# Nanobody design against Campylobacterota UMP kinase

Target, UMP kinase (possibly a single domain): MGSDLIIKATKVDGIYDKDPNKFKDAKKLDTLSYNDALIGDIEVMDDTAISLAKDNKLPIVVCNMFKKGNLLQVIKHQQGVFSMVK

Starting nanobody and first reference, numbered sequentially: QVQLVESGGGLVRTGGSLRLSCAASGSSFSISIAKWYRQAPGLQREWIATIRRTRPNKYASSVEGRFTGSRENEETVYLYLNNLEPEDTAVYYCEVYILSTRRNYWGQGTQVTVSS

Predicted structure:
Amino acid sequence: MGSDLIIKATKVDGIYDKDPNKFKDAKKLDTLSYNDALIGDIEVMDDTAISLAKDNKLPIVVCNMFKKGNLLQVIKHQQGVFSMVK
Amino acid sequence: QVQLVESGGGLVRTGGSLRLSCAASGSSFSISIAKWYRQAPGLQREWIATIRRTRPNKYASSVEGRFTGSRENEETVYLYLNNLEPEDTAVYYCEVYILSTRRNYWGQGTQVTVSS
Repeated sequence: MGSDLIIKATKVDGIYDKDPNKFKDAKKLDTLSYNDALIGDIEVMDDTAISLAKDNKLPIVVCNMFKKGNLLQVIKHQQGVFSMVK
Repeated sequence: QVQLVESGGGLVRTGGSLRLSCAASGSSFSISIAKWYRQAPGLQREWIATIRRTRPNKYASSVEGRFTGSRENEETVYLYLNNLEPEDTAVYYCEVYILSTRRNYWGQGTQVTVSS
């Protein structure tokens, strides 16, 4: 759904355990807690942004905006390719 | 299945240097953040360094300027101990977070002994 969430549009399909452009065995993580994202030192958002989202109880959706139709699929249908922090 | 091993400790004279290693093994795991601790006999464990993937390292004031952390690759981090003093004598531990397992892992520790 579109209300009361943060969307982080990126060039990659979501949050990975390491850089998927450098490592073919990078693992996409479909859902993370805020604490996992903070401890995990993820590149897509800085710690301040994640902490603010946590304090305000705003889910974060990380998705590839350059994949045709993906942003729309994520926003309107909760489908497509993304990772979520909540 | 993740095994974490510290190495590189030993006996060194005052003013000497050592390189400690903390390595995760088992398969293609990636260390997200590594923390170094030390524990001298009879004392509580003390945090000394945090090594991050994308952000600057942080150090306890007791070691800042003398100890330097670095990331070798996705599975291994180092702690360079320079200008060692007898007060640095301790067992050194690393704790790592691996995002793919969402767990912390500790190593067994490596002994550093600094003689006068």

All structures and outcomes here come from computational prediction and scoring of the interface, not from measurement.

## Trial 1: arginine 102 to lysine

The binder's Arg102, in CDR3, hydrogen-bonds to the target's Thr31 backbone and rests against Asp36. The change leaves the score essentially level, and the reference stays. Lysine makes both contacts, so either long, basic side chain seems adequate.

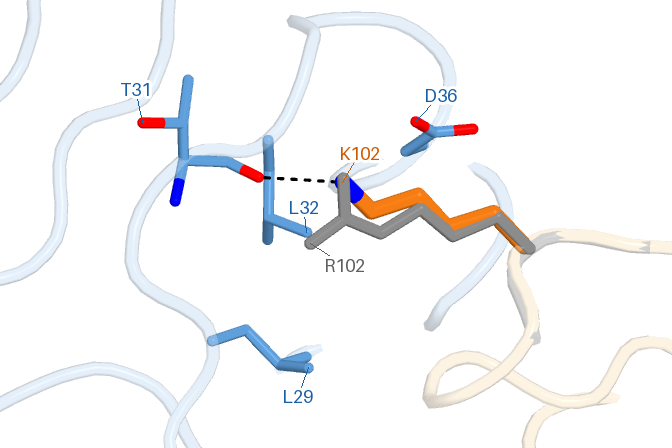
Arginine 102 to lysine near target Thr31 and Asp36, with the old side chain gray, the new orange and the target blue. Throughout, dashed lines are the polar contacts of just the one model drawn; the text goes by what most predictions agree on, which may be fewer bonds.

## Trial 2: leucine 99 to methionine

Leu99, in the binder's CDR3, lies against target Leu29 and Asp36. Methionine is predicted to impair binding. It trades Asp36 for Leu32, Gly40 and Ile42, while the binder's Ser32 and Arg55 each lose a hydrogen bond. The longer side chain may unsettle its neighbors.

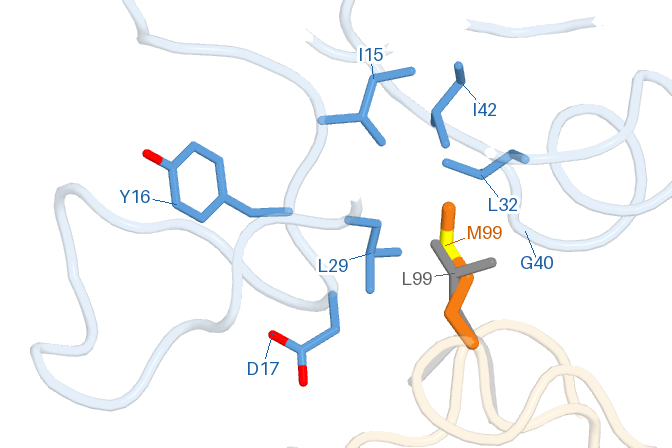
Leucine 99 to methionine, with target Leu29, Leu32, Gly40 and Ile42.

## Trial 3: serine 32 to asparagine

The binder's CDR1 residue Ser32 touches target Gly40 and hydrogen-bonds to its backbone. The variant is inferior by the score. Asparagine keeps both interactions and adds a bond to the target's Asp17 backbone, so the contacts do not explain the loss.

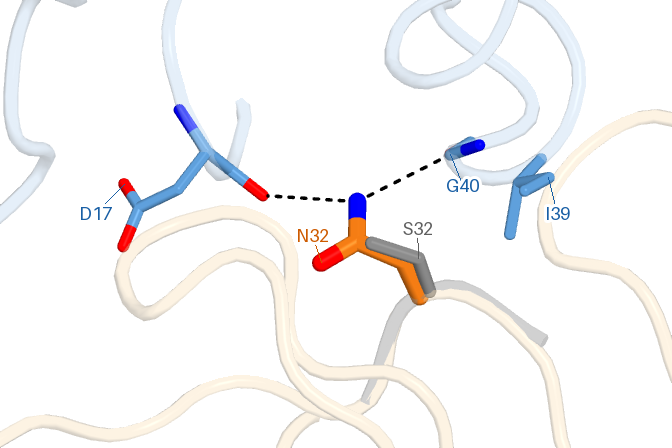
Serine 32 to asparagine, with target Asp17 and Gly40.

## Trial 4: serine 100 to asparagine

Ser100, in the binder's CDR3, sits against target Asp17. This change is predicted to impair binding. The complex cannot be placed reliably, leaving the cause unknown.

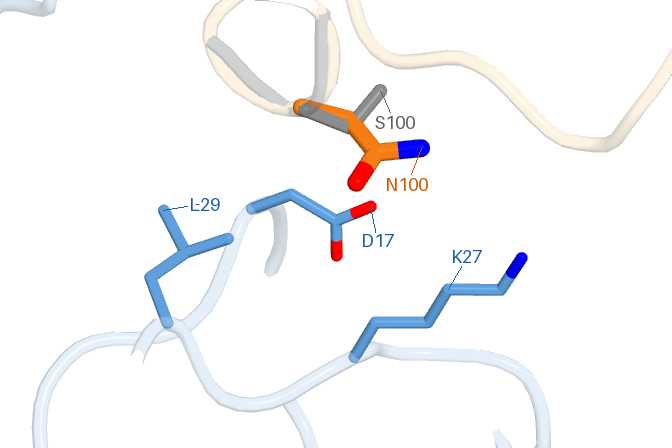
Serine 100 to asparagine, with target Asp17, Lys27 and Leu29.

## Trial 5: arginine 52 to glycine, arginine 53 to tyrosine, leucine 99 to serine

In the binder's CDR2, Arg52 forms salt bridges with target Asp41 and Asp47, and Arg53 hydrogen-bonds to Asp17 and Asp41. Binder Leu99 meets target Leu29 and Asp36. The combination is far inferior by the score and yields no dependable structure. Removing two positive charges from an acidic interface could contribute, as could shrinking the leucine.

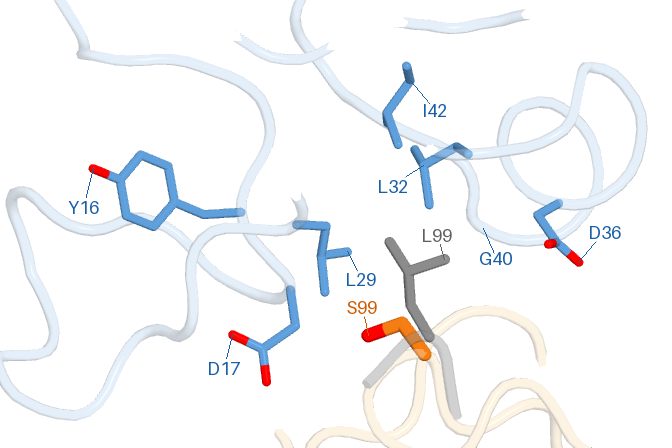
Leucine 99 to serine, laid onto the reference pose near target Leu29, Leu32 and Asp36.

## Trial 6: serine 30 to glycine, isoleucine 33 to valine, arginine 52 to proline

The binder's CDR1 residues Ser30 and Ile33 touch target Lys18 and Ile39 respectively, while its Arg52 pairs with two aspartates. Together the changes are predicted to impair binding, and the pose is uncertain. Proline cannot form salt bridges and restricts the backbone, though its share of the loss is unknown.

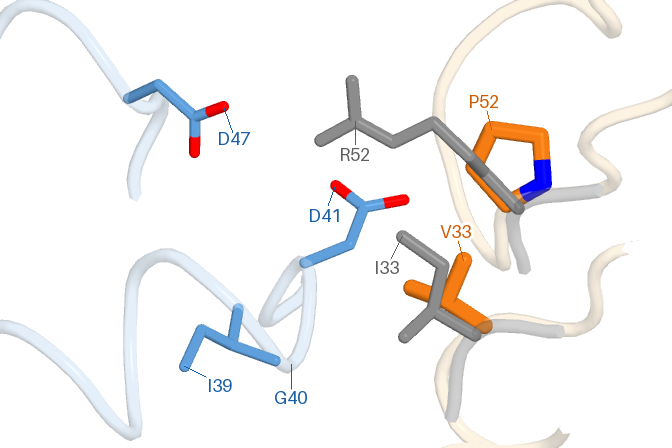
Arginine 52 to proline and isoleucine 33 to valine, with target Ile39, Asp41 and Asp47.

## Trial 7: serine 30 to histidine

The binder's Ser30 rests on target Lys18. By the score, histidine is inferior. It still meets Lys18, but binder Arg53 loses its bond to target Asp17, and binder Glu74 and Leu99 each lose a contact. The ring may shift the surrounding loops.

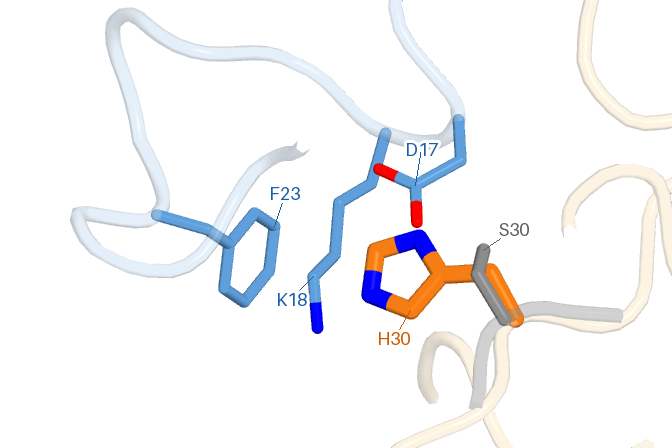
Serine 30 to histidine, with target Asp17, Lys18 and Phe23.

## Trial 8: arginine 55 to histidine

Arg55, in the binder's CDR2, makes salt bridges with target Asp41 and Asp47 and bonds to the Ile42 and Met45 backbones. Predicted binding is about the same, so the reference holds. Histidine hydrogen-bonds to both aspartates, and binder Arg102 gains a salt bridge with target Asp36, which may compensate.

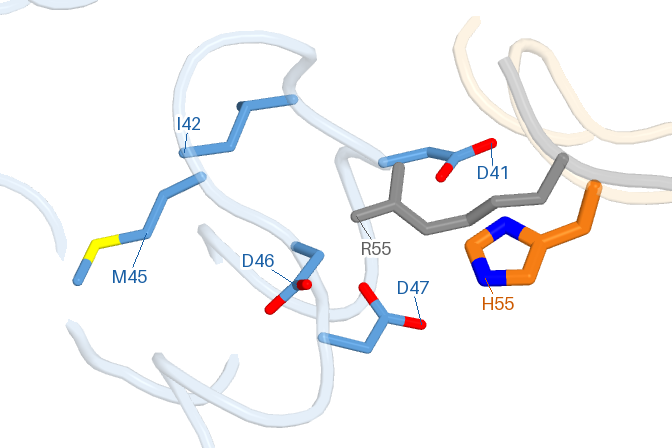
Arginine 55 to histidine, with target Asp41 and Asp47.

## Trial 9: threonine 54 to tyrosine, tyrosine 97 to arginine, arginine 102 to serine

The binder's Thr54 (CDR2) hydrogen-bonds to target Asp41 and touches Glu43. Its Tyr97 (CDR3) bonds to target Asp36 and covers Ile39 and Gly40, and its Arg102 meets Thr31 and Asp36. The score hardly moves, and the reference remains.

Tyr54 spreads over target Asp41, Ile42 and Glu43, and Arg97 forms a salt bridge with Asp36. Ser102 only grazes Asp36, and binder Ser32 loses its hydrogen bond. Gains and losses may cancel.

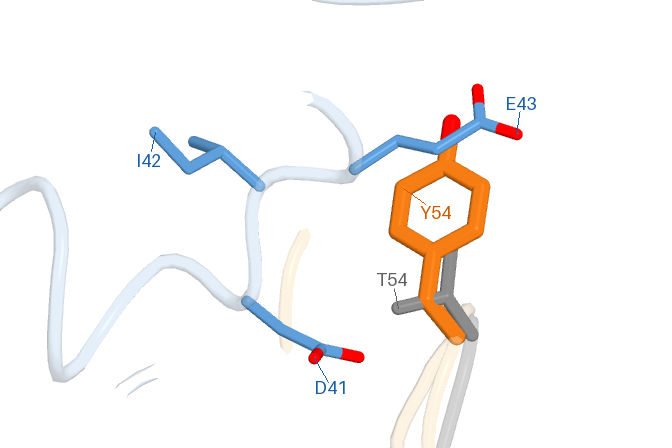
Threonine 54 to tyrosine, with target Asp41, Ile42 and Glu43.

## Trial 10: serine 28 to alanine, serine 32 to threonine, tyrosine 97 to leucine

The binder's Ser28 (CDR1), Ser32 and Tyr97 hydrogen-bond to target Asp25, Gly40 and Asp36 respectively. Replacing all three is predicted to impair binding severely. No trustworthy pose emerges, so the loss of two hydroxyls and an aromatic ring is only a possible cause.

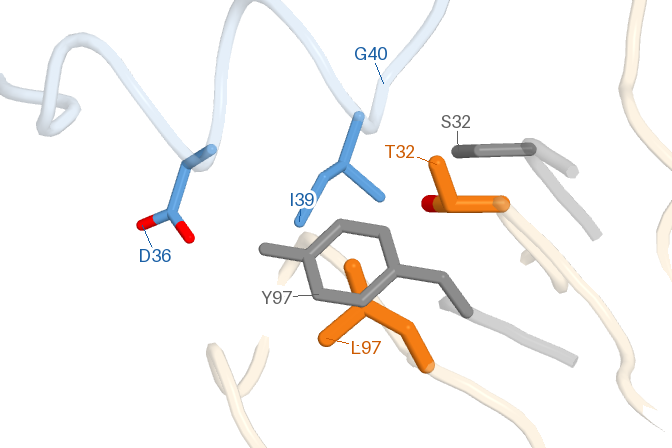
Serine 32 to threonine and tyrosine 97 to leucine, with target Asp36, Ile39 and Gly40.

## Trial 11: arginine 55 to tyrosine

Binder Arg55 pairs with target Asp41 and Asp47. Tyrosine scores on a par with the reference and is not adopted. It lies against Asp47 and bonds to its backbone, while binder Arg53 loses its bond to target Asp17. Given the histidine result too, a positive charge at 55 appears dispensable.

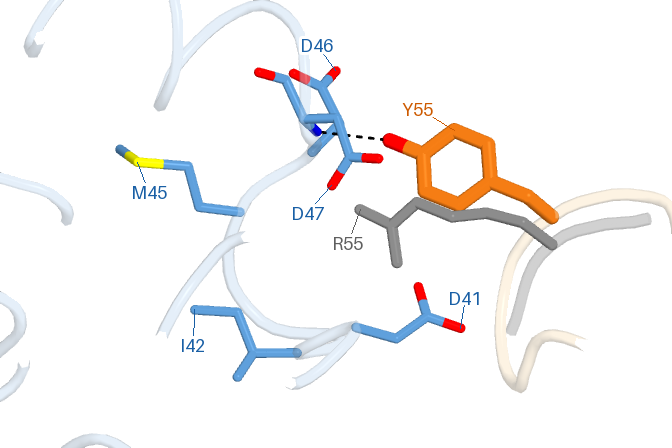
Arginine 55 to tyrosine, with target Asp41 and Asp47.

## Trial 12: serine 100 to arginine

The binder's Ser100 contacts only target Asp17. The change is predicted to improve binding, and this variant becomes the reference.

Arginine forms a salt bridge with Asp17, lies along target Lys27 and bonds to the Asp25 backbone. Its reach and charge, which asparagine lacks, probably outweigh both the nearby like charge of target Lys18 and the loss of binder Arg53's bond to Asp17.

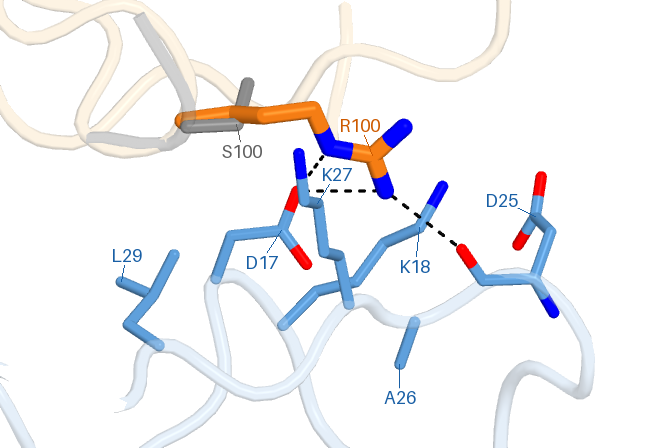
Serine 100 to arginine, with target Asp17, Lys18, Asp25 and Lys27.

## Trial 13: arginine 53 to glycine

Binder Arg53 now contacts the target only through a hydrogen bond from its own backbone to Asp41. Glycine proves inferior by the score. That bond survives and neighboring residues gain contacts, so the cause may instead be a looser loop or less positive charge.

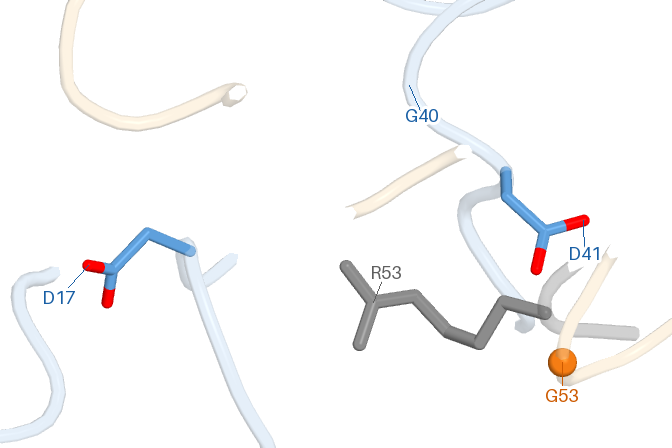
Arginine 53 to glycine, with target Asp17, Gly40 and Asp41.

## Trial 14: arginine 53 to lysine, threonine 54 to isoleucine, tyrosine 97 to phenylalanine

Binder Arg53 and Thr54 both hydrogen-bond to target Asp41, while binder Tyr97 bonds to Asp36 and covers Ile39 and Gly40. The variant is superior by the score, and all three changes enter the reference.

Lys53 restores the bond to the target's Asp17 backbone. Ile54 keeps its backbone bond and lies against target Asp41 and Glu43, and Phe97 covers Asp36, Ile39 and Gly40. Nonpolar packing may make up for the two lost hydroxyls, but no single change can be credited.

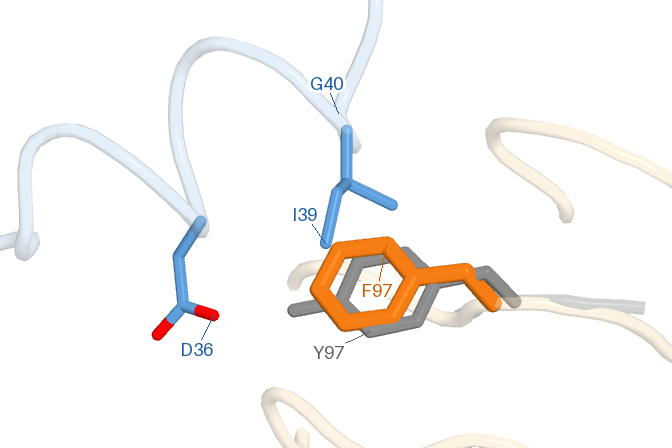
Tyrosine 97 to phenylalanine, with target Asp36, Ile39 and Gly40.

## Trial 15: serine 30 to tryptophan

Binder Ser30 still touches target Lys18. Tryptophan is predicted to impair binding. It additionally reaches target Phe23, but binder Glu74 loses that contact and binder Lys53 loses its bond to target Asp17. As with histidine, bulk here seems to displace other interactions.

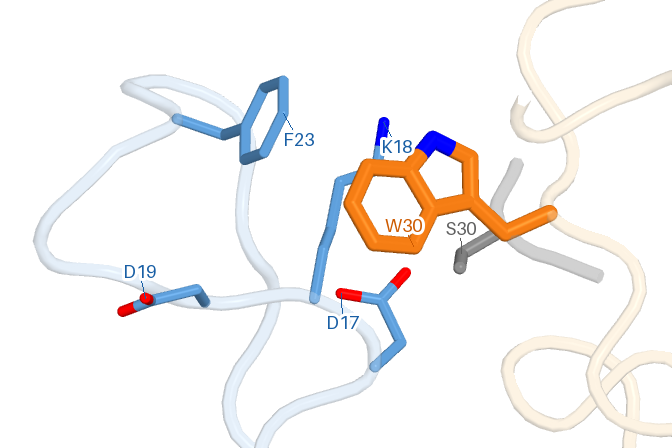
Serine 30 to tryptophan, with target Asp17, Lys18 and Phe23.

## Trial 16: serine 30 to leucine, arginine 52 to tyrosine, lysine 53 to glutamate

Binder Ser30 meets target Lys18, Arg52 pairs with target Asp41 and Asp47, and Lys53 bonds to target Asp17 and Asp41. By the score this set is greatly inferior, and its placement is unreliable. Removing two positive charges and adding a negative one plausibly repels the acidic surface, though the leucine may also contribute.

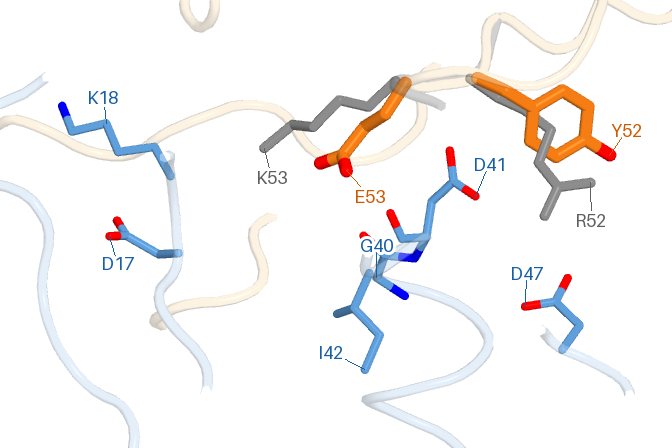
Lysine 53 to glutamate and arginine 52 to tyrosine, laid onto the reference pose near target Asp17, Asp41 and Asp47.

## Trial 17: isoleucine 33 to asparagine

The binder's Ile33 rests against target Ile39. Asparagine is predicted to improve binding and joins the reference. It keeps that contact, while binder Arg55 loses its salt bridge with target Asp47. Nothing in these contacts accounts for the gain.

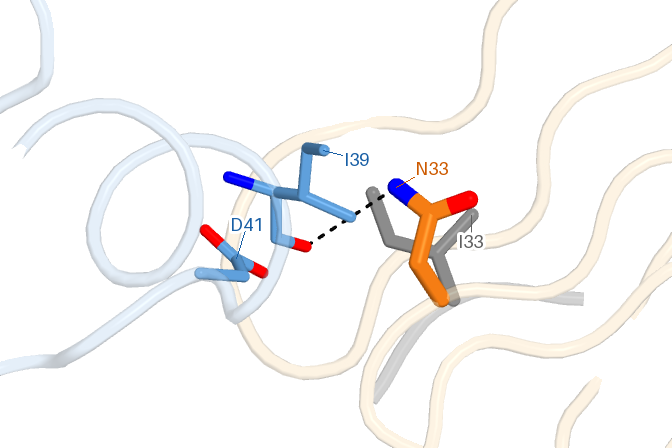
Isoleucine 33 to asparagine, with target Ile39 and Asp41.

## Trial 18: phenylalanine 97 to methionine

Binder Phe97 covers target Asp36, Ile39 and Gly40. The methionine variant is inferior by the score. It no longer reaches Gly40, and binder Arg52 loses its salt bridge with target Asp41. A flat ring probably fits this helical surface better than a flexible thioether.

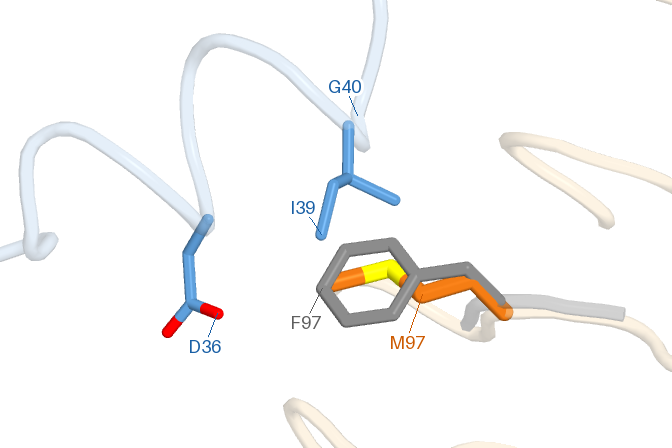
Phenylalanine 97 to methionine, with target Asp36, Ile39 and Gly40.

## Trial 19: serine 32 to tyrosine, arginine 52 to lysine, arginine 102 to histidine

Binder Ser32 touches target Gly40, Arg52 pairs with target Asp41 and Asp47, and Arg102 meets target Thr31 and Asp36. The changes are predicted to impair binding sharply, with no credible pose. Crowding at 32 or weaker charge pairing could be responsible, but the effects cannot be separated.

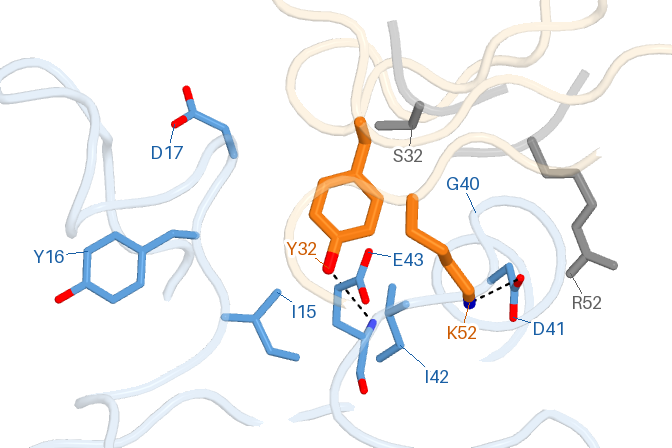
Serine 32 to tyrosine and arginine 52 to lysine, with target Asp17, Gly40 and Asp41.

## What the target wants

The best design, from trial 17, carries Asn33, Lys53, Ile54, Phe97 and Arg100. It is far superior to the start by the score, and its interface is modelled with confidence.

Final sequence: QVQLVESGGGLVRTGGSLRLSCAASGSSFSISNAKWYRQAPGLQREWIATIRKIRPNKYASSVEGRFTGSRENEETVYLYLNNLEPEDTAVYYCEVFILRTRRNYWGQGTQVTVSS

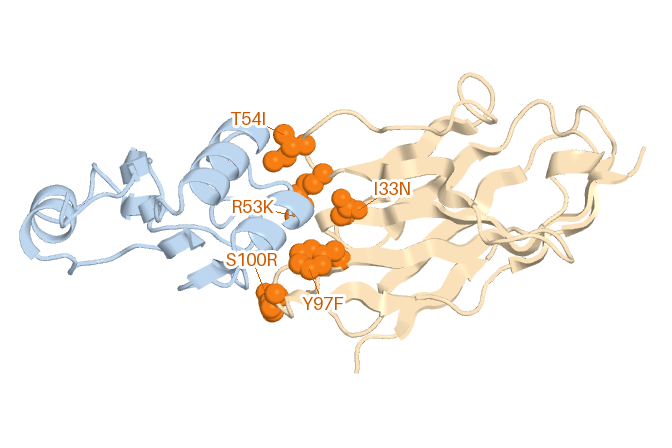
The final complex, with the target pale blue, the binder pale orange and the changed side chains as orange spheres.

The predictions favor basic side chains facing the target's aspartates: binder Arg100 at Asp17, and Arg52 at Asp41 and Asp47. Every variant replacing Arg52 fares worse, although it is never changed alone. The binder's backbone at 53 to 55 also holds target Asp41, with a basic side chain preferred at 53 and isoleucine accommodated at 54. Binder position 55 tolerates histidine or tyrosine, and 102 accepts lysine.

For packing, the predictions favor binder Phe97 over the target helix at Asp36, Ile39 and Gly40, Leu99 against target Leu29 and Leu32, and Asn33 beside target Ile39. They favor keeping the binder's small serines at 30 and 32, and avoiding rings at 30, asparagine at 32 or 100, glycine at 53 and methionine at 97 or 99, even where these add contacts.